The target is ribosome-binding factor A from Anatilimnocola, or possibly one domain of it, a protein whose family helps the bacterial small ribosomal subunit mature.

Target sequence: MRSLCADLSAEDGVDPRLLARGGNTDDRRKTWQLCSQVHDSLRLILAEAADERLQALEVREVLPVPNAAQLLVLLVPLDPLGDEERQATEAALNSAAGWIRSEVTRDITRKRAPRLLLQLLPGVPKTVS

Starting binder, a 63-residue minibinder: RRPIPFSPKDLFRLLHRIAKRGDREKYRRVYDRLAAQYSSPEMREFFEWMRRYLEEILRELEQ

A model of the two together, with the target as the first chain:
Amino acid sequence: MRSLCADLSAEDGVDPRLLARGGNTDDRRKTWQLCSQVHDSLRLILAEAADERLQALEVREVLPVPNAAQLLVLLVPLDPLGDEERQATEAALNSAAGWIRSEVTRDITRKRAPRLLLQLLPGVPKTVS
Amino acid sequence: RRPIPFSPKDLFRLLHRIAKRGDREKYRRVYDRLAAQYSSPEMREFFEWMRRYLEEILRELEQ
Repeated sequence: MRSLCADLSAEDGVDPRLLARGGNTDDRRKTWQLCSQVHDSLRLILAEAADERLQALEVREVLPVPNAAQLLVLLVPLDPLGDEERQATEAALNSAAGWIRSEVTRDITRKRAPRLLLQLLPGVPKTVS
Repeated sequence: RRPIPFSPKDLFRLLHRIAKRGDREKYRRVYDRLAAQYSSPEMREFFEWMRRYLEEILRELEQ
């Protein structure tokens, strides 16, 4: 879906020729394909979750940070959350993180599943060492 | 709290993902939660086809 022609592979307004000028274009393309696959998988996984707080999250974006081994997942609640609801939602995400990664791993065809950093917007990423 | 609105194609993909695993209880639970959003008459034929197709997958896996 993202690949229309070589000049248009970067859909966020970044010129792909500049990004690939000194690097491997195949690796860049495969990384974007992975992000797209993970994004699509996460939309379904969250909708399948038993916890209503997870069911109410939209996947805004999946980005390599810095590459295909670790992906940042930006999540946005459908309705504004108060402080207590945000904390409960973050706790629910932390509790489900293993399940979410396992489900993504089942949906993708790579030998090694990427690490996923789940960030509830607006907020600070929850980093796990 | 309201579920995220899915297109009918997305609902099919979600239920298909569950059906391929043979998890009939989860399939029914997710179907009951989400299918009511898509009760328009013009989509009725699509949903009937979807149900028959996905339930056949479940049936084949249970044999």

The site is largely helical. It includes the target's Arg43, Leu44 and Ala47, the acidic Glu48, Glu103 and Asp107, and a neighbouring stretch from Gln55 into the strand residues Leu57 and Glu58. The binder meets it with an N-terminal loop and two helices. All structures here are computed, and the effect of each change is deduced from the predicted interface, without any measurement. Each design is built on, and compared with, the best so far, which I call the working design.

The first design has tyrosine in place of Lys26, and is thought to leave this binder less able to bind the target. Lys26, in the binder's second helix, lies against the target's Glu48 and forms a salt bridge with it. Tyrosine has no positive charge to offer, a plausible cause, though the variant cannot be placed reliably enough to read its contacts.

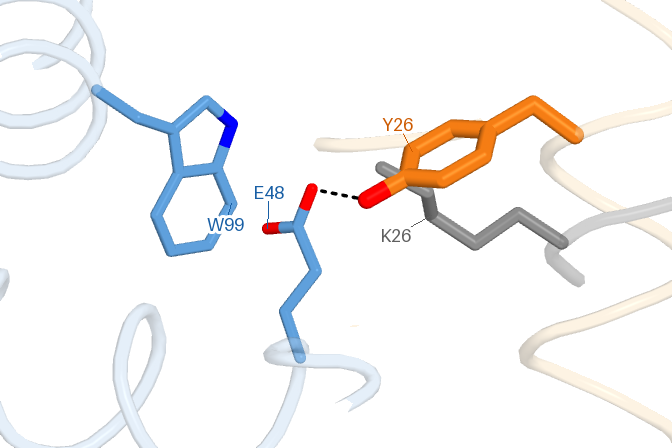
Tyrosine in place of Lys26 near the target's Glu48 and Trp99, with the old side chain gray, the new one orange and target residues blue. Dashes in these pictures mark polar contacts in a single prediction; the text follows the consensus of the predictions, so the two can differ.

Incorporating tyrosine in place of Phe6 and phenylalanine in place of Ile18 is expected to reduce affinity sharply. Phe6, in the loop, rests on the target's Ala47, and Ile18, in the first helix, on its Glu48. Both replacements add bulk, but the binding arrangement is uncertain and neither can be blamed individually.

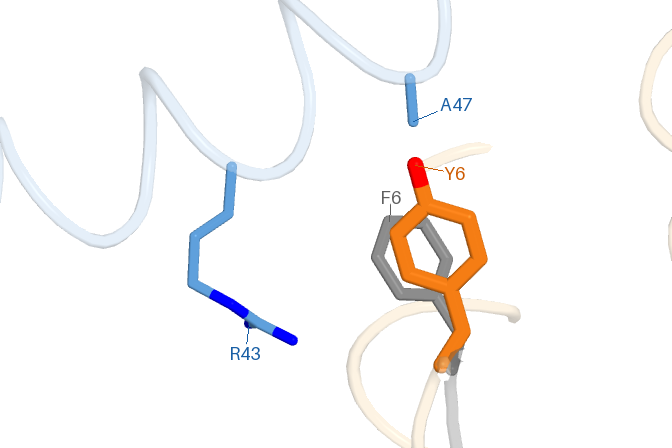
Tyrosine in place of Phe6, overlaid on the earlier pose, with the target's Arg43 and Ala47.

Tyrosine in place of Asp10, together with alanine in place of Arg33, would make binding weaker on this prediction. Asp10, in the first helix, pairs with the target's Arg43. Arg33, in the second, hydrogen bonds to the target's Gln55 and the backbone of its Ala47. The new side chains cannot reproduce that chemistry, but no dependable pose emerges to show which loss matters.

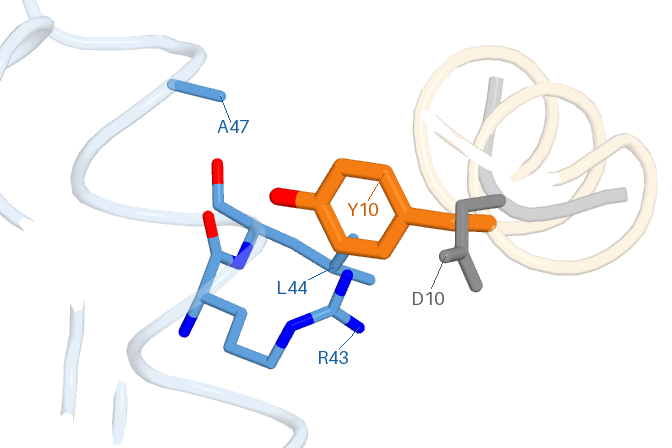
Tyrosine in place of Asp10, overlaid on the earlier pose, with the target's Arg43, Leu44 and Ala47.

The variant with leucine in place of Phe6 is predicted to be far better able to bind. Leucine still sits on the target's Ala47, and the rest of the loop engages more closely: Arg2 reaches the target's Leu78, Pro3 meets its Gln55, and Ile4 forms a backbone-to-backbone hydrogen bond with Gln55. The smaller side chain probably lets the loop settle. This becomes the working design.

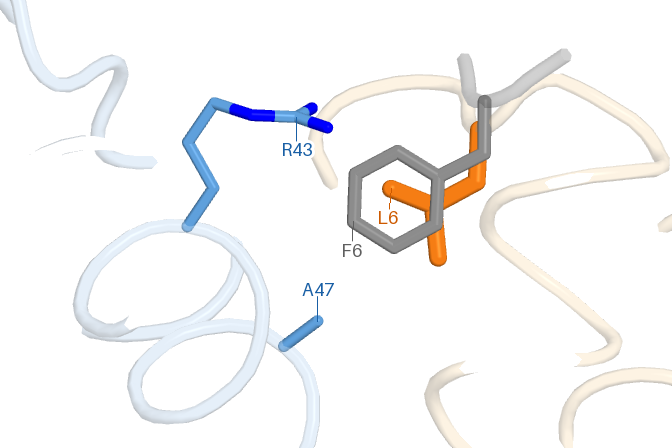
Leucine in place of Phe6, beside the target's Arg43 and Ala47.

Incorporating isoleucine in place of Arg13 and glutamine in place of Arg33 should reduce affinity greatly, as modelled. Arg13, in the first helix, lies on the target's Leu44 and pairs with its Asp40, whereas isoleucine only grazes Leu44. Glutamine keeps the hydrogen bond to the target's Gln55 but misses the Ala47 backbone. Some contacts appear elsewhere, but the binder's Arg17 and Arg21 lose salt bridges to Glu103 and Glu48, respectively. Either replacement could be responsible.

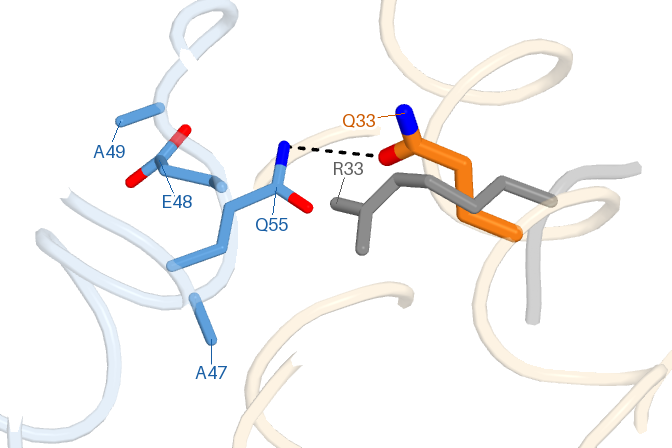
Glutamine in place of Arg33, with the target's Ala47, Glu48, Ala49 and Gln55.

Proline in place of Arg1, with leucine in place of Lys26, would make predicted binding much weaker. Arg1 touches the target's Ala56 from the tip of the loop, and leucine, like tyrosine earlier, removes the charge facing its Glu48. That shared loss is suggestive, but the pose is unreliable and proline may contribute.

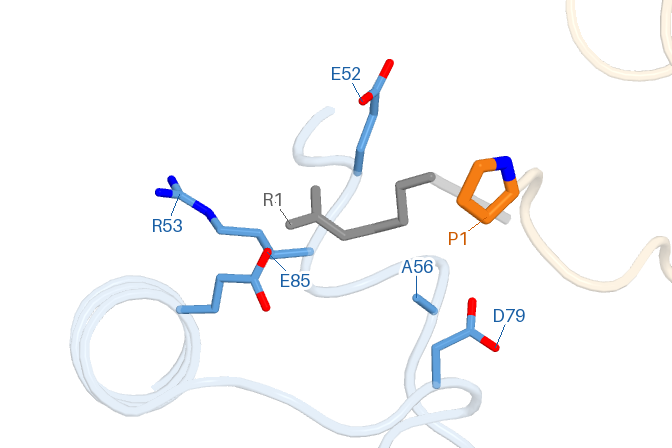
Proline in place of Arg1, overlaid on the earlier pose, with the target's Glu52, Arg53, Ala56, Asp79 and Glu85.

The design with tyrosine in place of Pro3 is thought to be less able to bind. Proline nestles against the target's Gln55, while tyrosine merely brushes Gln55 and Leu78, and the backbone hydrogen bond from the binder's Ile4 disappears. Proline's rigid ring may hold the loop in the shape that bond requires.

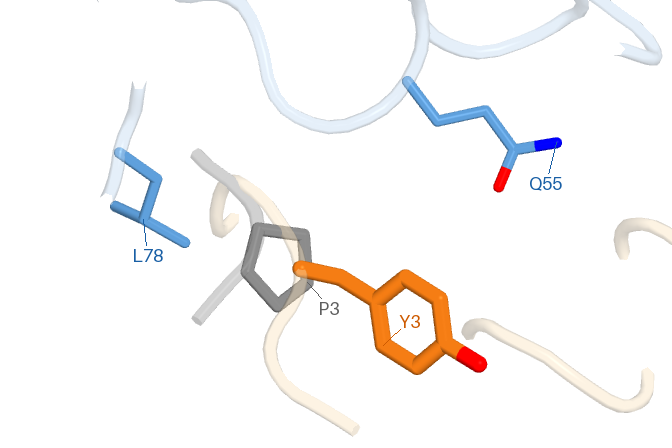
Tyrosine in place of Pro3, with the old binder overlaid on the new pose, near the target's Gln55 and Leu78.

Incorporating asparagine in place of Arg21 is expected to cut affinity substantially. From the first helix, Arg21 forms salt bridges with the target's Glu48 and Glu103, despite lying near its positive Arg106. Asparagine hydrogen bonds to Arg106 but loses the bridges, which seem worth more than relief from the repulsion.

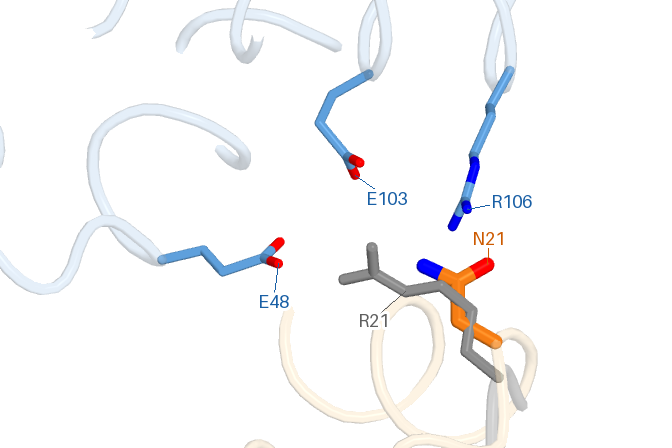
Asparagine in place of Arg21, among the target's Glu48, Glu103 and Arg106.

On the next prediction, valine in place of Arg1 and alanine in place of Glu25 would make binding stronger. Valine touches the target's Ala56 just as arginine does, and position 25, in the second helix, has no consistent target contact either way. The contacts do not explain the gain or say which replacement supplies it. Both pass into the working design.

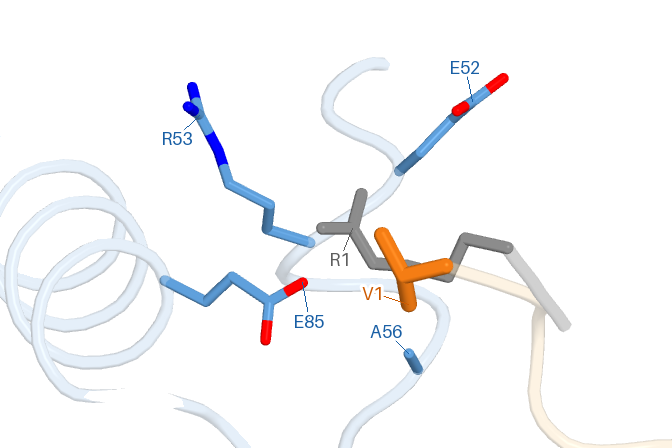
Valine in place of Arg1, with the target's Glu52, Arg53, Ala56 and Glu85.

Valine in place of Ile4 is thought to leave the binder better able to bind. It keeps the backbone hydrogen bond to the target's Gln55 and the packing along Ala56, Leu57 and Glu58. It no longer reaches Leu78, and the binder's Val1 leaves Ala56, so added contact is not the explanation. Perhaps the shorter branched side chain fits more comfortably beside the strand. The working design now carries Val4.

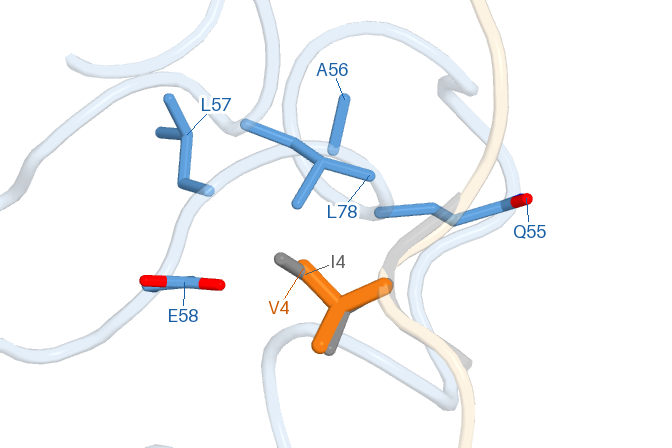
Valine in place of Ile4, alongside the target's Gln55, Ala56, Leu57, Glu58 and Leu78.

Incorporating tyrosine in place of Arg2 should lower predicted affinity steeply. Arginine lies across the target's Leu78 and ends in a salt bridge with its Asp79. Tyrosine only skims these and Ala56, and the binder's Pro3 comes away from Gln55. The long, charged side chain appears to tether this end of the loop.

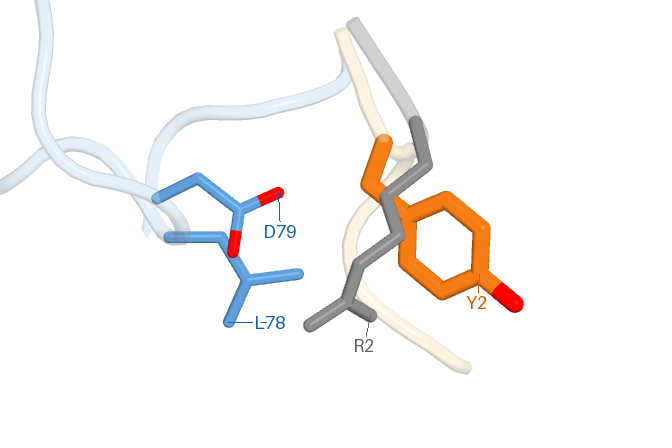
Tyrosine in place of Arg2, by the target's Leu78 and Asp79.

Phenylalanine in place of Arg33 would, by this calculation, make binding far weaker. The ring rests on the target's Gln55 but cannot donate arginine's hydrogen bonds to that residue or the Ala47 backbone. Packing looks like a poor substitute for them.

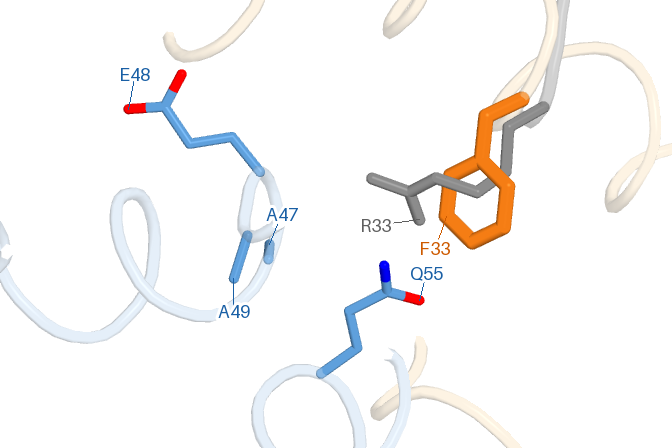
Phenylalanine in place of Arg33, with the target's Ala47, Glu48, Ala49 and Gln55.

The variant with leucine in place of Arg13 is predicted to be much less able to bind. Here Arg13 covers the target's Leu44, though close to the like charge of its Arg43. Leucine removes that repulsion but hardly reaches Leu44, and a new contact there from the binder's Asp10 does not compensate. Arginine's long, flexible stem may be what suits this spot.

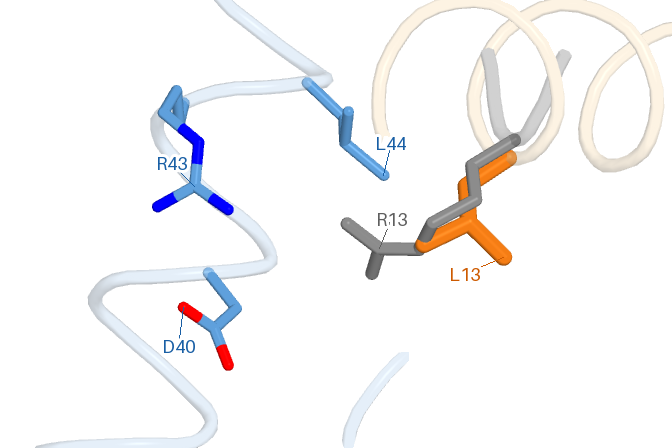
Leucine in place of Arg13, near the target's Asp40, Arg43 and Leu44.

Incorporating tyrosine in place of Arg13 is expected to reduce affinity, though less severely. It too makes only glancing contact with the target's Leu44, so size alone apparently cannot match arginine's fit.

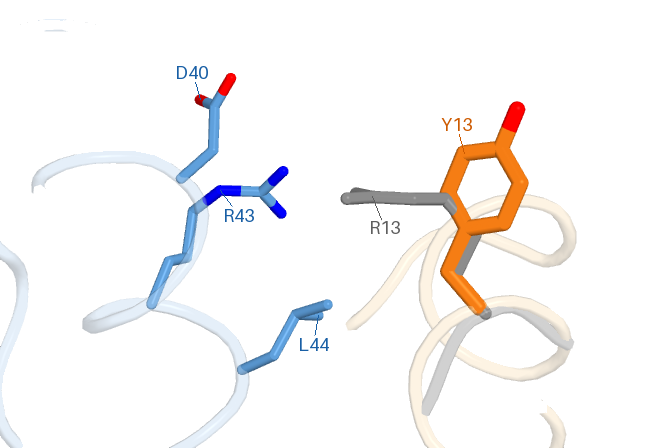
Tyrosine in place of Arg13, near the target's Asp40, Arg43 and Leu44.

Valine in place of Leu6, plus valine in place of Ile18, would make modelled binding much weaker. Val18 still meets the target's Glu48 and the binder's Val4 gains contact with Leu78, but Val6 scarcely reaches Ala47. Position 6 may now be too small, although the paired change leaves that unsettled.

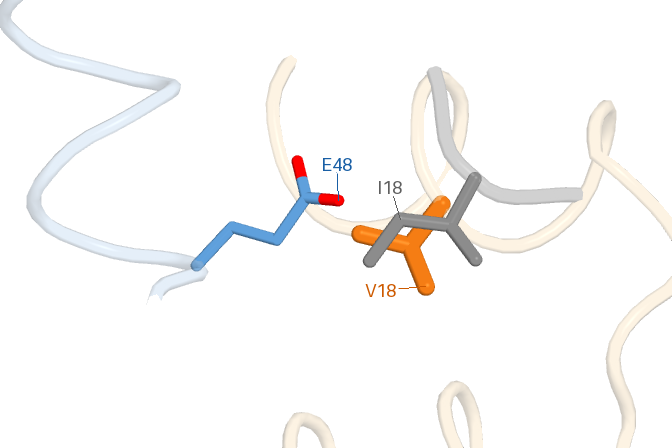
Valine in place of Ile18, next to the target's Glu48.

Lysine in place of Arg33 is thought to leave the binder far less able to bind. It keeps the charge and finds a salt bridge with the target's Glu52, but gives up the hydrogen bonds to Ala47 and Gln55. The binder's Arg29 picks up contacts, while its Asp10 ends up near the like-charged Asp40 of the target. Arginine's broad guanidinium group seems to matter more than charge alone.

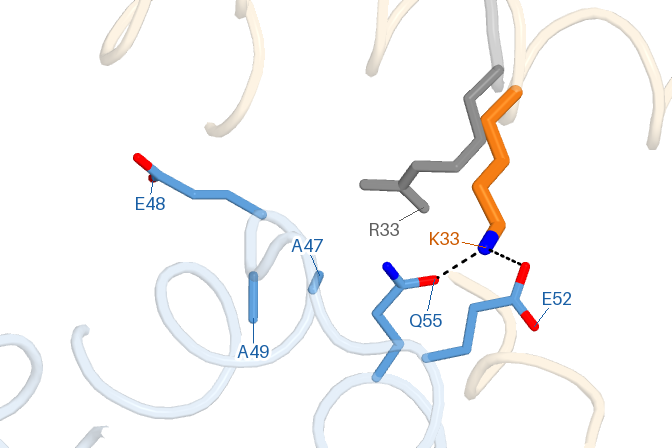
Lysine in place of Arg33, with the target's Ala47, Glu48, Ala49, Glu52 and Gln55.

Incorporating tyrosine in place of Arg17 is predicted to reduce affinity heavily. Arg17 extends from the first helix to form salt bridges with the target's Glu48, Glu103 and Asp107. A neutral ring presumably suits this acidic cluster poorly, though the variant's position on the target is unresolved.

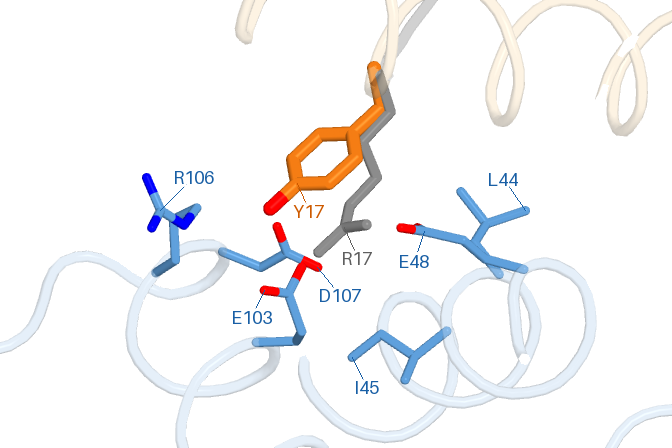
Tyrosine in place of Arg17, overlaid on the earlier pose, with the target's Leu44, Ile45, Glu48, Glu103, Arg106 and Asp107.

On this prediction, methionine in place of Val4 with glutamine in place of Arg21 would make binding far weaker. Methionine keeps valine's contacts and adds the target's Leu78. Glutamine stays against Arg106 but loses the salt bridge to Glu103. The asparagine result points toward that lost charge, without clearing methionine.

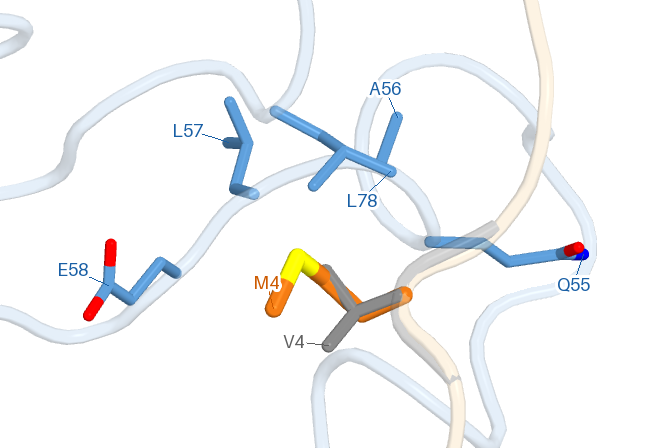
Methionine in place of Val4, alongside the target's Gln55, Ala56, Leu57, Glu58 and Leu78.

The variant with tyrosine in place of Arg33 is expected to be much less able to bind. Like phenylalanine, it leans on the target's Gln55, and its hydroxyl restores neither of arginine's hydrogen bonds, the likely cause of the decline.

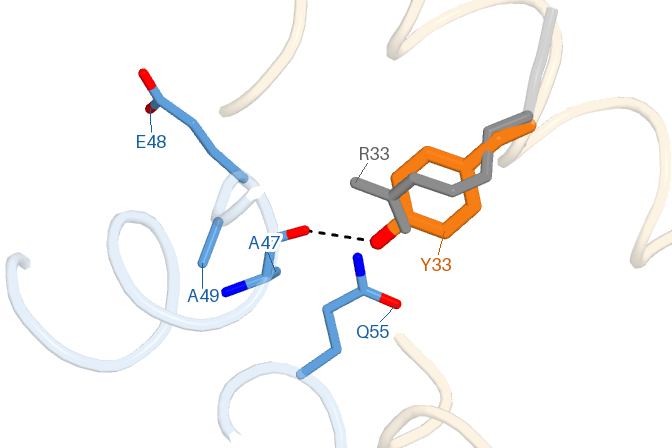
Tyrosine in place of Arg33, with the target's Ala47, Glu48, Ala49 and Gln55.

The best design overall therefore carries valine in place of Arg1, valine in place of Ile4, leucine in place of Phe6 and alanine in place of Glu25. Its interface is modelled with confidence, and it is predicted to bind far better than the starting binder.

Final sequence: VRPVPLSPKDLFRLLHRIAKRGDRAKYRRVYDRLAAQYSSPEMREFFEWMRRYLEEILRELEQ

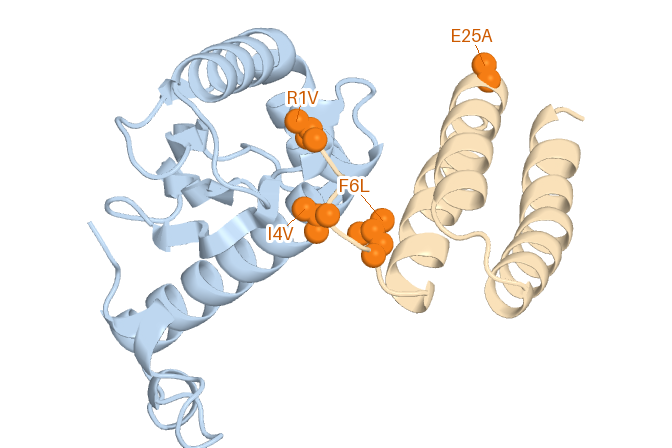
The whole final complex, with the target pale blue, the binder pale orange and the side chains that differ from the start as orange spheres.

For this target, the predictions favor a close-fitting binder loop: Arg2 reaching the target's Leu78 and Asp79, Pro3 against Gln55, a compact valine at position 4 with its backbone bonded to Gln55, and a medium-sized leucine at position 6 over Ala47. On the binder's helices, they favor positive side chains at 17, 21 and 26, facing the acidic patch of Glu48, Glu103 and Asp107. They also favor arginine at 13 to cover the target's Leu44, and at 33 to hydrogen bond with Gln55 and the Ala47 backbone. The binder's Asp10, Leu14 and Ile18 complete the interface, though none is tested alone. What to avoid, on this evidence, is putting aromatic rings at these contact positions, neutralizing the charges that face the acidic patch, or assuming lysine can stand in for Arg33.